Interface edits in a minibinder against Dehalococcoides YbeY

The target is the endoribonuclease YbeY from Dehalococcoides.

Target sequence: MPPFRAVILFRHMEINVIVKPPFKKLVSTPFLKKIASKTLKAQAADPNSELGIVITGQEEIKDLNLKYRGLDEPTDVLSFYMLEENPENLTAADDFPTPPDENIHLGEVIISYPQAELQATAASHSVSHEIAFLLIHGVLHLLGYDHHEVVAEAVMKSHQDIAMKHIREILE

Starting minibinder sequence: QLVERRRTENYDIDVTEIGSREKDGRTLTRYRVDIYRPGEKEILDRRTYNVEDIEIFFVFIELLAN

Predicted structure:
């Protein structure tokens, strides 16, 4: 009888990136993957986690934000984790359990490149710096951090500041 | 079962329903999303989603495609 431990699947953190065509020459996929991976690891996320990243235009993210959150306003980043709607009254994980050998899909971080560009200019730093900031923010949201309360905002800001320091060499 | 096919200048996207379950009057549907460069048959990216709000899910698919 073969040993059961012989079926050890090598799984890794899976970060899937779509950079929409107008922005492909402006944003590096390896850069985005590195930022997200370091953020997830610093947060001790499950090493089998899966994350999607989309770099898109203003109109696309605004339309999704309107339909997803009911807010008709400019949006720089959107954490799209509520595809399993209403977690209080839904136990979606119980109905569609993640098999032990599959990645845990955390959700999507969707970033508006034009909005990031405007914000980078206003903050006097590079667009890459701003995109890293927004991506870290979006990842922290997918991991359950919240900034709608004063205490939660301070906790999230602390984690964001630590993450930004950790990636400083990548930005240089 | 394939339930949506989108073909745009940016991406071709196939959405396949690969599971569905009803519990306490709520329906949860599992989708596989295959993303291709336009006109190509080699998968660029494959994703899987567990969805209750189907309307917002297809708004997100529209975002991916366009």
């Amino acid at each position: 009888m073969p040993p059961f431990r012989a079926v050890i699947l090598f799984r890794h953190m899976e970060i899937n990136v779509i950079v929409k065509p107008p922005f492909k020459k402006l944003v590096s996929t390896p850069f985005l993957k590195k930022i997200a991976s370091k953020t997830l690891k610093a947060q001790a996320a499950d090493p089998n986690s899966e994350l999607g990243i989309v770099i898109t235009g203003q109109e696309e993210i605004k339309d999704l934000n309107l339909k997803y959150r009911g807010l008709d306003e400019p949006t720089d980043v959107l954490s799209f984790y509520m595809l399993e709607e209403n977690p209080e009254n839904l136990t979606a994980a119980d109905d569609f359990p993640t098999p032990p050998d599959e990645n845990i899909h955390l959700g999507e971080v969707i970033i508006s490149y034009p909005q990031a560009e405007l914000q980078a200019t206003a903050a006097s730093h590079s667009v890459s710096h701003e995109i890293a900031f927004l991506l870290i923010h979006g990842v922290l949201h997918l991991l359950g951090y919240d900034h709608h309360e004063v205490v939660a905002e301070a906790v999230m800001k602390s984690h964001q500041d630590i993450a930004m320091k950790h990636i400083r060499e990548i930005l240089e | 079962q394939l339930v949506e096919r989108r073909r745009t200048e940016n991406y071709d996207i196939d959405v396949t329903e690969i599971g569905s379950r009803e519990k306490d009057g709520r329906t949860l549907t599992r989708y596989r999303v295959d993303i291709y460069r336009p006109g190509e048959k080699e998968i660029l990216d494959r994703r899987t989603y567990n969805v209750e709000d189907i309307e917002i899910f297809f708004v997100f698919i529209e975002l991916l495609a366009n």

All structures and outcomes below are computed, so statements about binding describe modelled interfaces and rest on no experiment.

The first candidate, Asp45Leu, leaves predicted binding essentially unchanged. On binder strand 4, the aspartate lies against target Asn16, and leucine also reaches target Ile18. Binder Leu63 meanwhile loses target Ile110, which may offset the added nonpolar contact. The starting design remains the template, the best design so far and the basis for further edits.

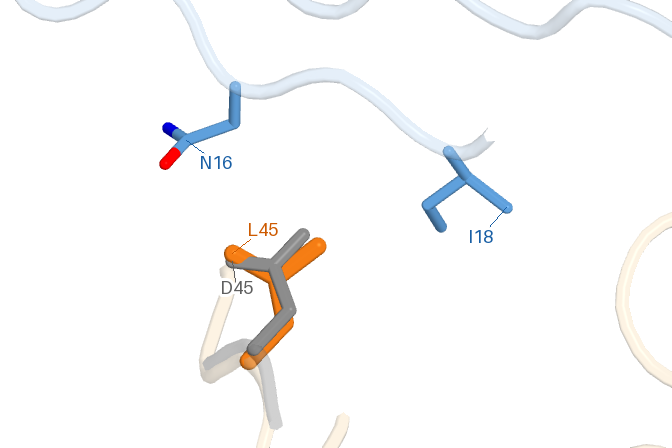
Asp45Leu beside target Asn16 and Ile18, with the old side chain gray, the new one orange and target residues blue. Only one of the repeated predictions is pictured each time, with dashes for its possible hydrogen bonds; the text goes by what most predictions agree on, which may be fewer bonds.

Arg47Ile is predicted to impair binding. The strand 4 arginine forms a salt bridge with target Glu108, and with isoleucine the binder cannot be placed reliably. A short, branched hydrocarbon has no way to pair with that carboxylate, a likely reason for the loss.

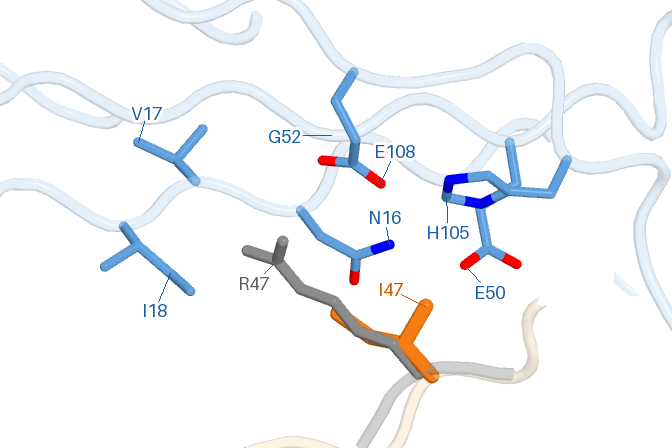
Arg47Ile with target Asn16, Glu50 and Glu108.

Asn50Asp + Asn66Arg is neutral in silico. Binder residue 50 gives up target Glu84 and only grazes Met82. At the binder's C terminus, a backbone hydrogen bond to target Lys20 is exchanged for contact with target Glu60 and a salt bridge to Asp63. These changes may cancel, and the template stays.

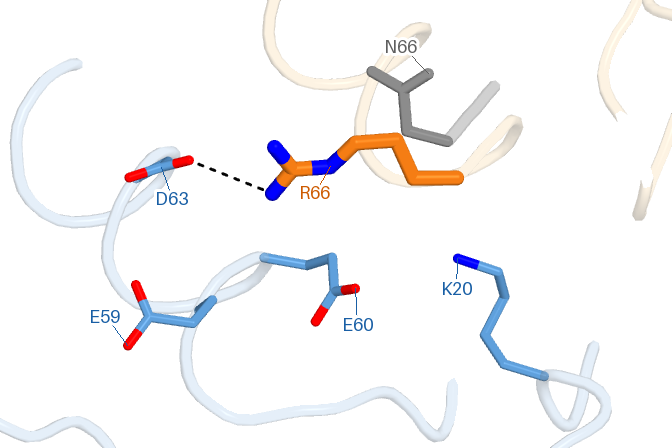
Asn66Arg with target Lys20, Glu60 and Asp63.

Leu28Ala + Phe60Trp underperforms in silico. In the template, Leu28 on strand 3 meets target Phe96, while Phe60 on the helix sits among target Leu64, Phe80, Glu108 and Ile110. The candidate has no dependable modelled arrangement. Alanine could be too small or tryptophan too bulky, and the pair does not distinguish the two.

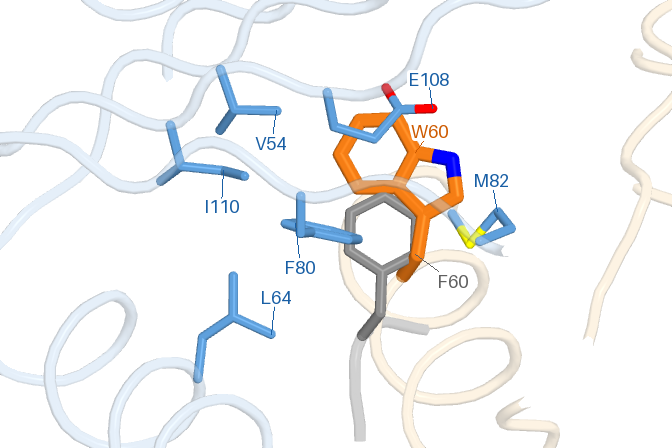
Phe60Trp among target Leu64, Phe80, Glu108 and Ile110.

Thr48His + Asn50Pro gives a predicted gain and becomes the template. On strand 4, Thr48 only brushes target His105, whereas histidine rests against target Glu102. Residue 50 shifts from target Glu84 to Leu83 and His105. Binder Glu52 and Asp53 gain hydrogen bonds to the target backbone at Glu84 and Met82, respectively, and binder Arg26 pairs with Glu84. Proline's restricted backbone may help align this segment with the target loop, although neither edit is tested alone.

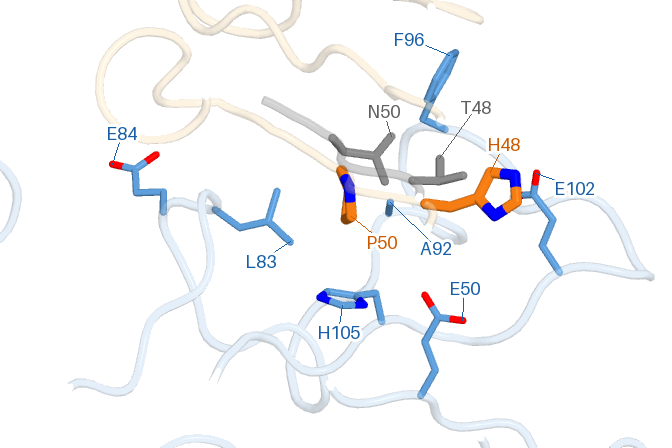
Thr48His + Asn50Pro with target Leu83, Glu84, Glu102 and His105.

Asp45Gln is predicted to improve binding and is carried forward. The aspartate now only skims the target strand from Asn16 to Ile18. Glutamine hydrogen-bonds to the Val17 backbone and contacts Ile18, and binder Arg47 gains a bond to the Asn16 backbone. Since leucine also reaches Ile18 without benefit, albeit in an earlier template, the amide's hydrogen bonding is the likelier advantage.

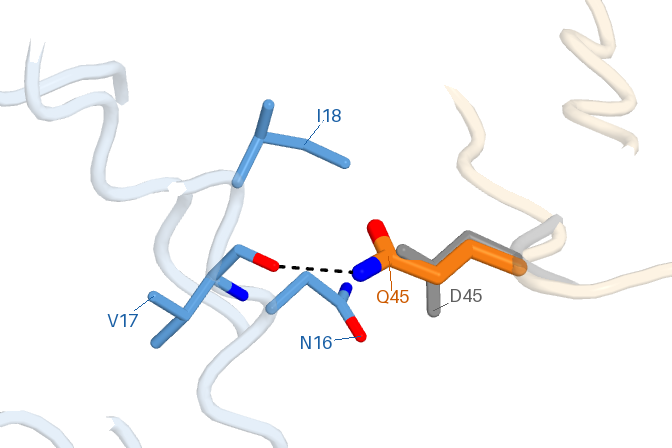
Asp45Gln alongside target Asn16, Val17 and Ile18.

Lys23Arg + Leu64Ala produces a large predicted loss. Lys23, on binder strand 2, has no persistent partner, and binder Leu64, on the helix, makes a backbone hydrogen bond to target Lys20. Alanine could in principle keep that bond, and the candidate's placement is too uncertain to interpret, so the contacts leave the result unexplained.

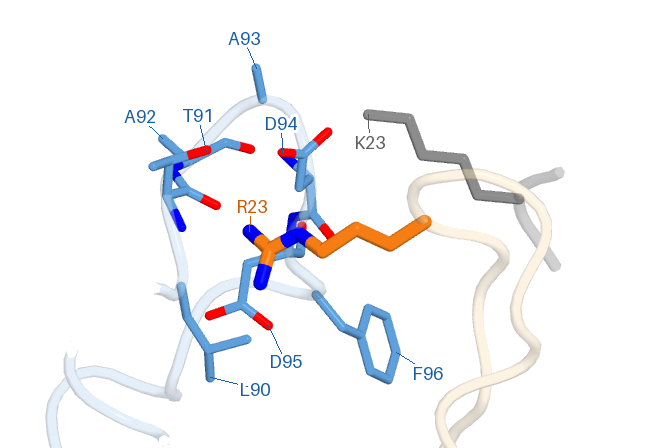
Lys23Arg overlaid on the template's pose, near target Asp94, Asp95 and Phe96.

Arg26Lys + Leu28Pro is computed to be strongly unfavorable. On binder strand 3, Arg26 forms salt bridges with target Glu84 and Glu85, and Leu28 touches target Phe96. No trustworthy complex emerges after the edits. Lysine keeps the charge, whereas proline removes a backbone hydrogen-bond donor, so a disrupted strand is plausible but unproven.

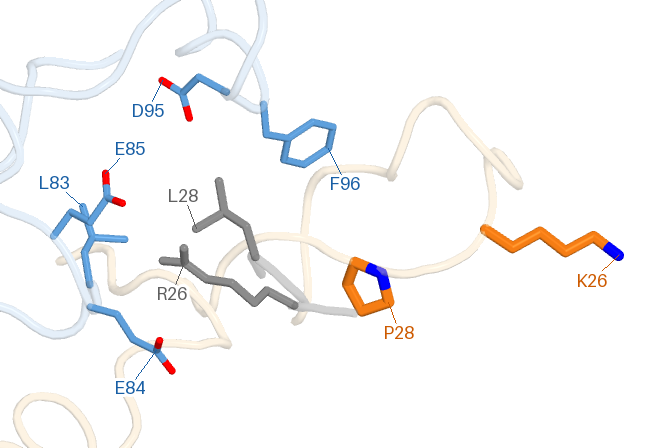
Arg26Lys + Leu28Pro overlaid on the template's pose, near target Glu84, Glu85 and Phe96.

Gln45Ala + Arg47His underperforms the template in silico. Alanine loses the hold on target Val17 and Ile18. Histidine hydrogen-bonds to target Asn16 but lacks the salt bridge to Glu108, as suits a shorter, mostly neutral side chain. Binder His48 also loses target Glu50 and Glu102, suggesting a broader loosening of strand 4.

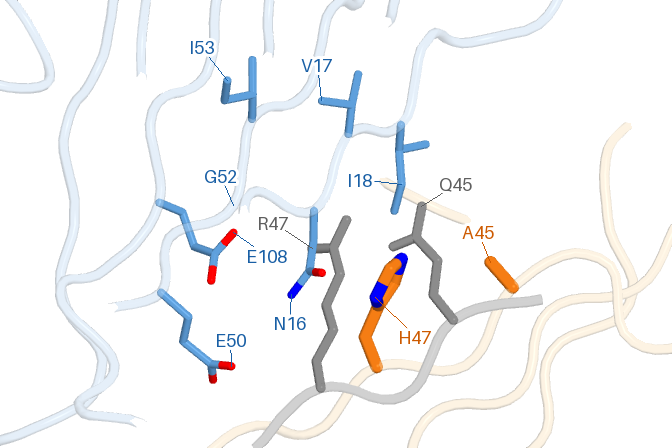
Gln45Ala + Arg47His with target Asn16, Val17, Ile18 and Glu108.

For Tyr11Gln + Arg30Asn, the prediction is a loss. Tyr11, in a binder loop, lies against target Ile18, which glutamine scarcely reaches. Arg30 on strand 3 hydrogen-bonds to the backbone of target Phe96 and contacts Phe96 and Pro99, whereas asparagine finds no lasting partner. Reduced reach at either site could be responsible.

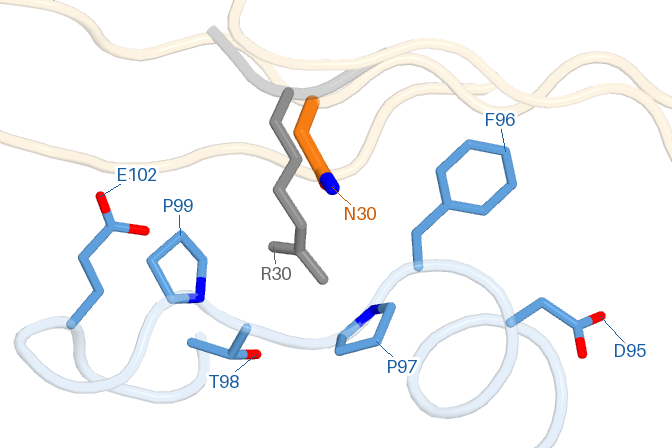
Arg30Asn beside target Phe96, Pro97, Thr98 and Pro99.

Phe60Tyr + Leu63Phe outperforms the template in silico and replaces it. Tyr60 keeps the ring's contacts with target Phe80, Met82, Glu108 and Ile110, trades Val54 for target Leu64, and adds a hydrogen bond to Glu108. Phe63, a helical turn away, retains its backbone bond to target Lys20 and extends its packing to Lys20, Thr56 and Ile110. Together they seem to suit a nonpolar patch bordered by a carboxylate, though their separate shares are unknown.

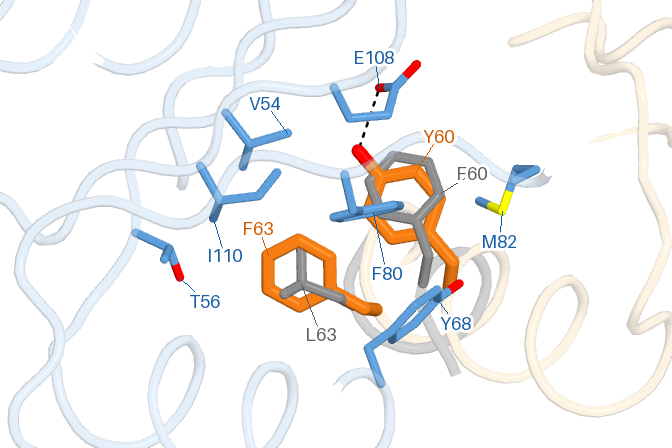
Phe60Tyr + Leu63Phe with target Val54, Thr56, Phe80, Glu108 and Ile110.

Ala65Tyr is predicted to impair binding severely. Near the end of the binder helix, alanine makes only glancing contact with target Lys20. Tyrosine reaches target Ile18, but binder Tyr11 loses that same residue and binder Asn10 loses target Pro21. The new ring appears to displace a loop that already covers this surface.

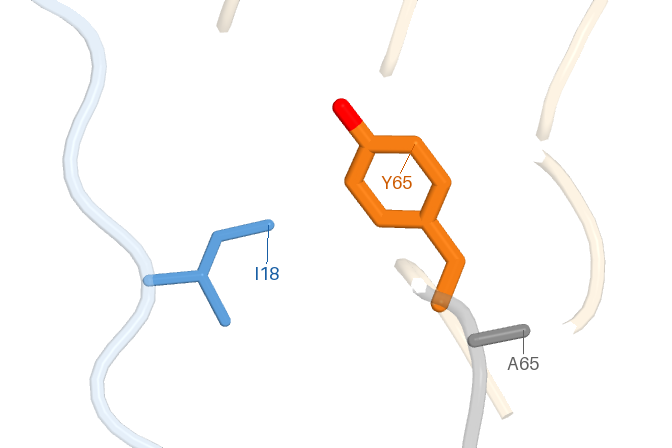
Ala65Tyr next to target Ile18.

With Arg30Phe + Arg47Trp, the predicted loss is large. Arg30 hydrogen-bonds to the target backbone at Phe96 and Pro97 and forms a salt bridge with Glu102, while phenylalanine retains only a faint touch on Glu102. Trp47 lies against target Asn16, Gly52 and Glu108 but cannot form the salt bridge. Aromatic bulk seems a poor substitute for positive charge beside these acidic residues.

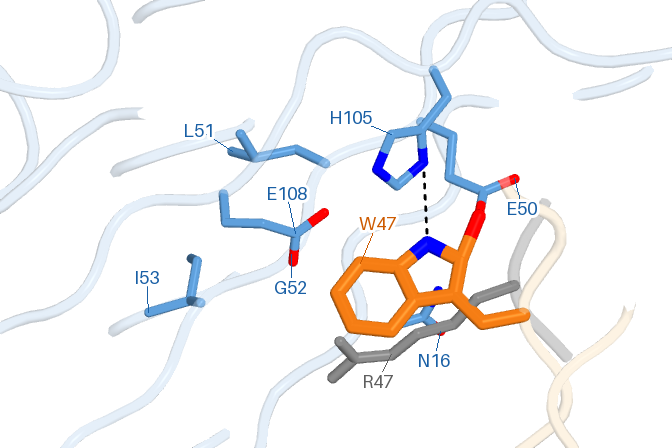
Arg47Trp with target Asn16, Gly52 and Glu108.

Arg26Val + Ile56Phe is computed to be favorable, and both edits enter the template. Valine relinquishes the arginine's contacts with target Asp95 and Phe96. On the binder helix, Ile56 touches only target Tyr68, whereas phenylalanine spans target Leu64, Lys67, Tyr68, Phe80 and Met82. Binder Leu28 also gains target Leu90. Fuller packing of this largely nonpolar site may outweigh the salt bridges lost at binder positions 23, 26 and 30, though neither edit is isolated.

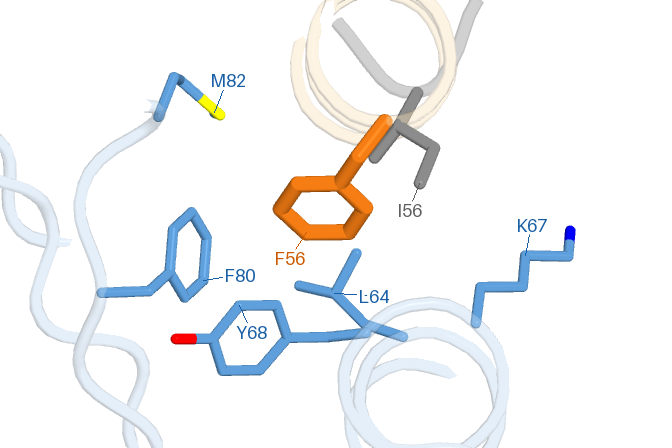
Ile56Phe among target Leu64, Lys67, Tyr68, Phe80 and Met82.

Gln45Ala + Leu64Met is predicted to impair binding. Methionine turns marginal contacts into packing against target Ile18 and a backbone hydrogen bond to Lys20. Alanine still meets target Asn16 but forfeits the bond to Val17. Both candidates containing Gln45Ala lose ground, consistent with a useful amide, although each carries a second edit.

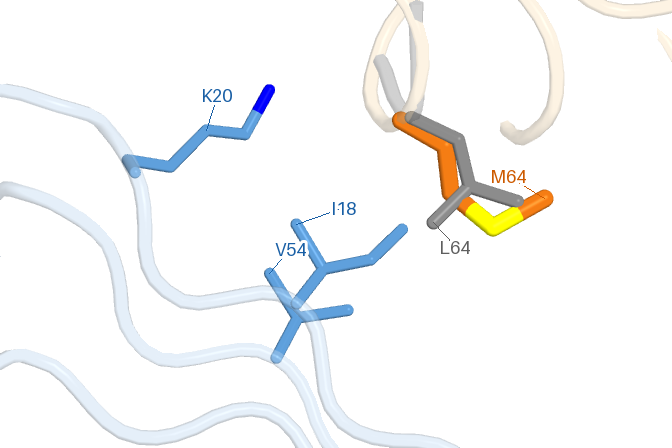
Binder edit Leu64Met with target Ile18, Lys20 and Val54.

Asp53Tyr makes no appreciable difference in silico and is not retained. This binder loop residue keeps its main-chain bond to target Met82, and tyrosine adds packing against Met82 and Leu83 and hydrogen bonding to Glu84. Binder Pro50 loses target His105, but it is unclear why the richer contacts bring no benefit.

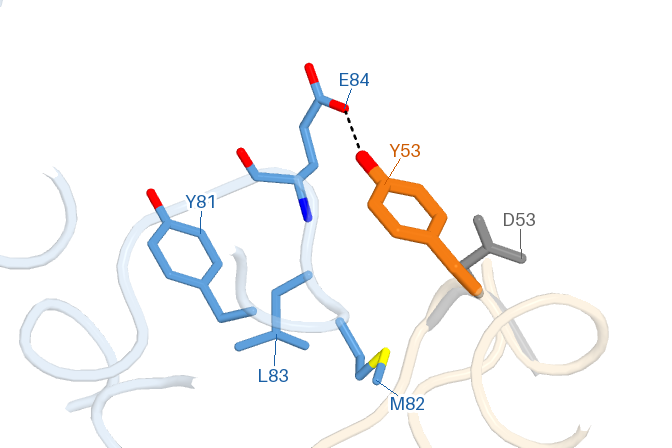
Asp53Tyr beside target Met82, Leu83 and Glu84.

Arg21Phe + Pro50Tyr underperforms by a wide margin in silico. On binder strand 2, phenylalanine keeps target Phe96 but drops the salt bridges to Asp94 and Asp95. Tyr50 retains target Leu83 and trades His105 for Phe96 and the Pro97 backbone, while binder Arg30 loses its grip on Phe96. Lost charge pairing and crowding at this target loop may both contribute.

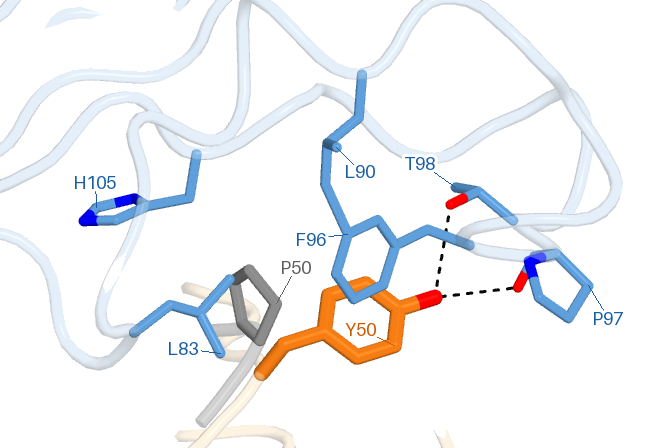
Pro50Tyr with target Leu83, Phe96, Pro97 and His105.

Glu52Asn + Leu64Arg is computed to be highly unfavorable. In the binder loop, asparagine keeps target Met82 and Leu83 and removes a negative charge near target Glu84, but loses the hydrogen bond to that residue's backbone. Arg64 packs against target Ile18, which leucine only grazes. Binder Gln45 and His48 lose their bonds to target Val17 and Glu50, so a shift of strand 4 may outweigh any relief of repulsion.

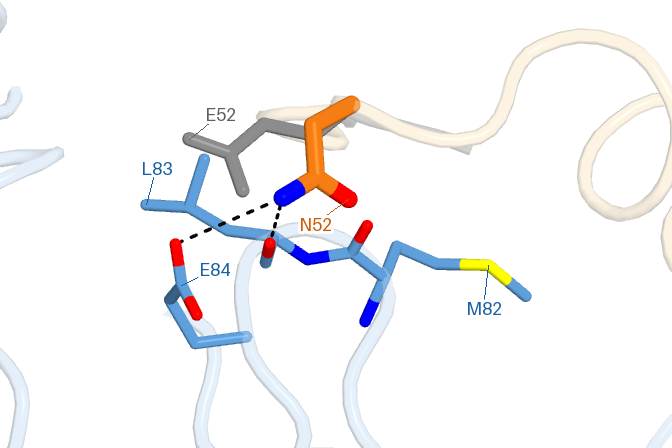
Glu52Asn beside target Met82, Leu83 and Glu84.

The best design overall carries Arg26Val + Asp45Gln + Thr48His + Asn50Pro + Ile56Phe + Phe60Tyr + Leu63Phe. It far outperforms the starting design in silico, and its interface is modelled with confidence.

Final sequence: QLVERRRTENYDIDVTEIGSREKDGVTLTRYRVDIYRPGEKEILQRRHYPVEDIEFFFVYIEFLAN

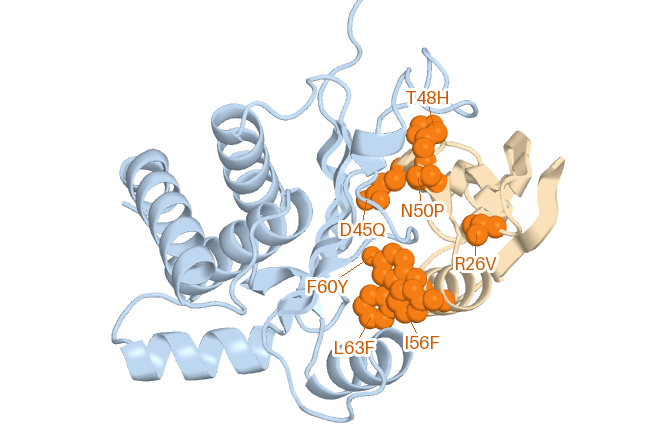
The final complex, with the target pale blue, the binder pale orange and side chains that differ from the start as orange spheres.

Against this target, the predictions favor an aromatic helix face beside a polar strand. Binder Phe56, Tyr60 and Phe63 cover the surface formed by target Val54, Leu64, Tyr68, Phe80, Met82 and Ile110, with Tyr60 also bonding to Glu108. On strand 4, single edits support glutamine at 45, for the target Val17 backbone, and arginine at 47, for target Glu108. His48 and Pro50, favored as a pair, engage target Glu50, Leu83 and His105, and the binder backbone at 52 and 53 bonds to target Met82. The acidic target loop around Phe96 appears best served by binder arginines at 21 and 30 and leucine at 28, although that evidence comes from paired edits.

The predictions disfavor isoleucine at binder position 47 and tyrosine at 65. They also disfavor the tested combinations that remove Arg21, Arg30 or Arg47, shorten Gln45, or replace binder Leu28 or Leu64. An added contact is not expected to help by itself, particularly when it displaces an established one.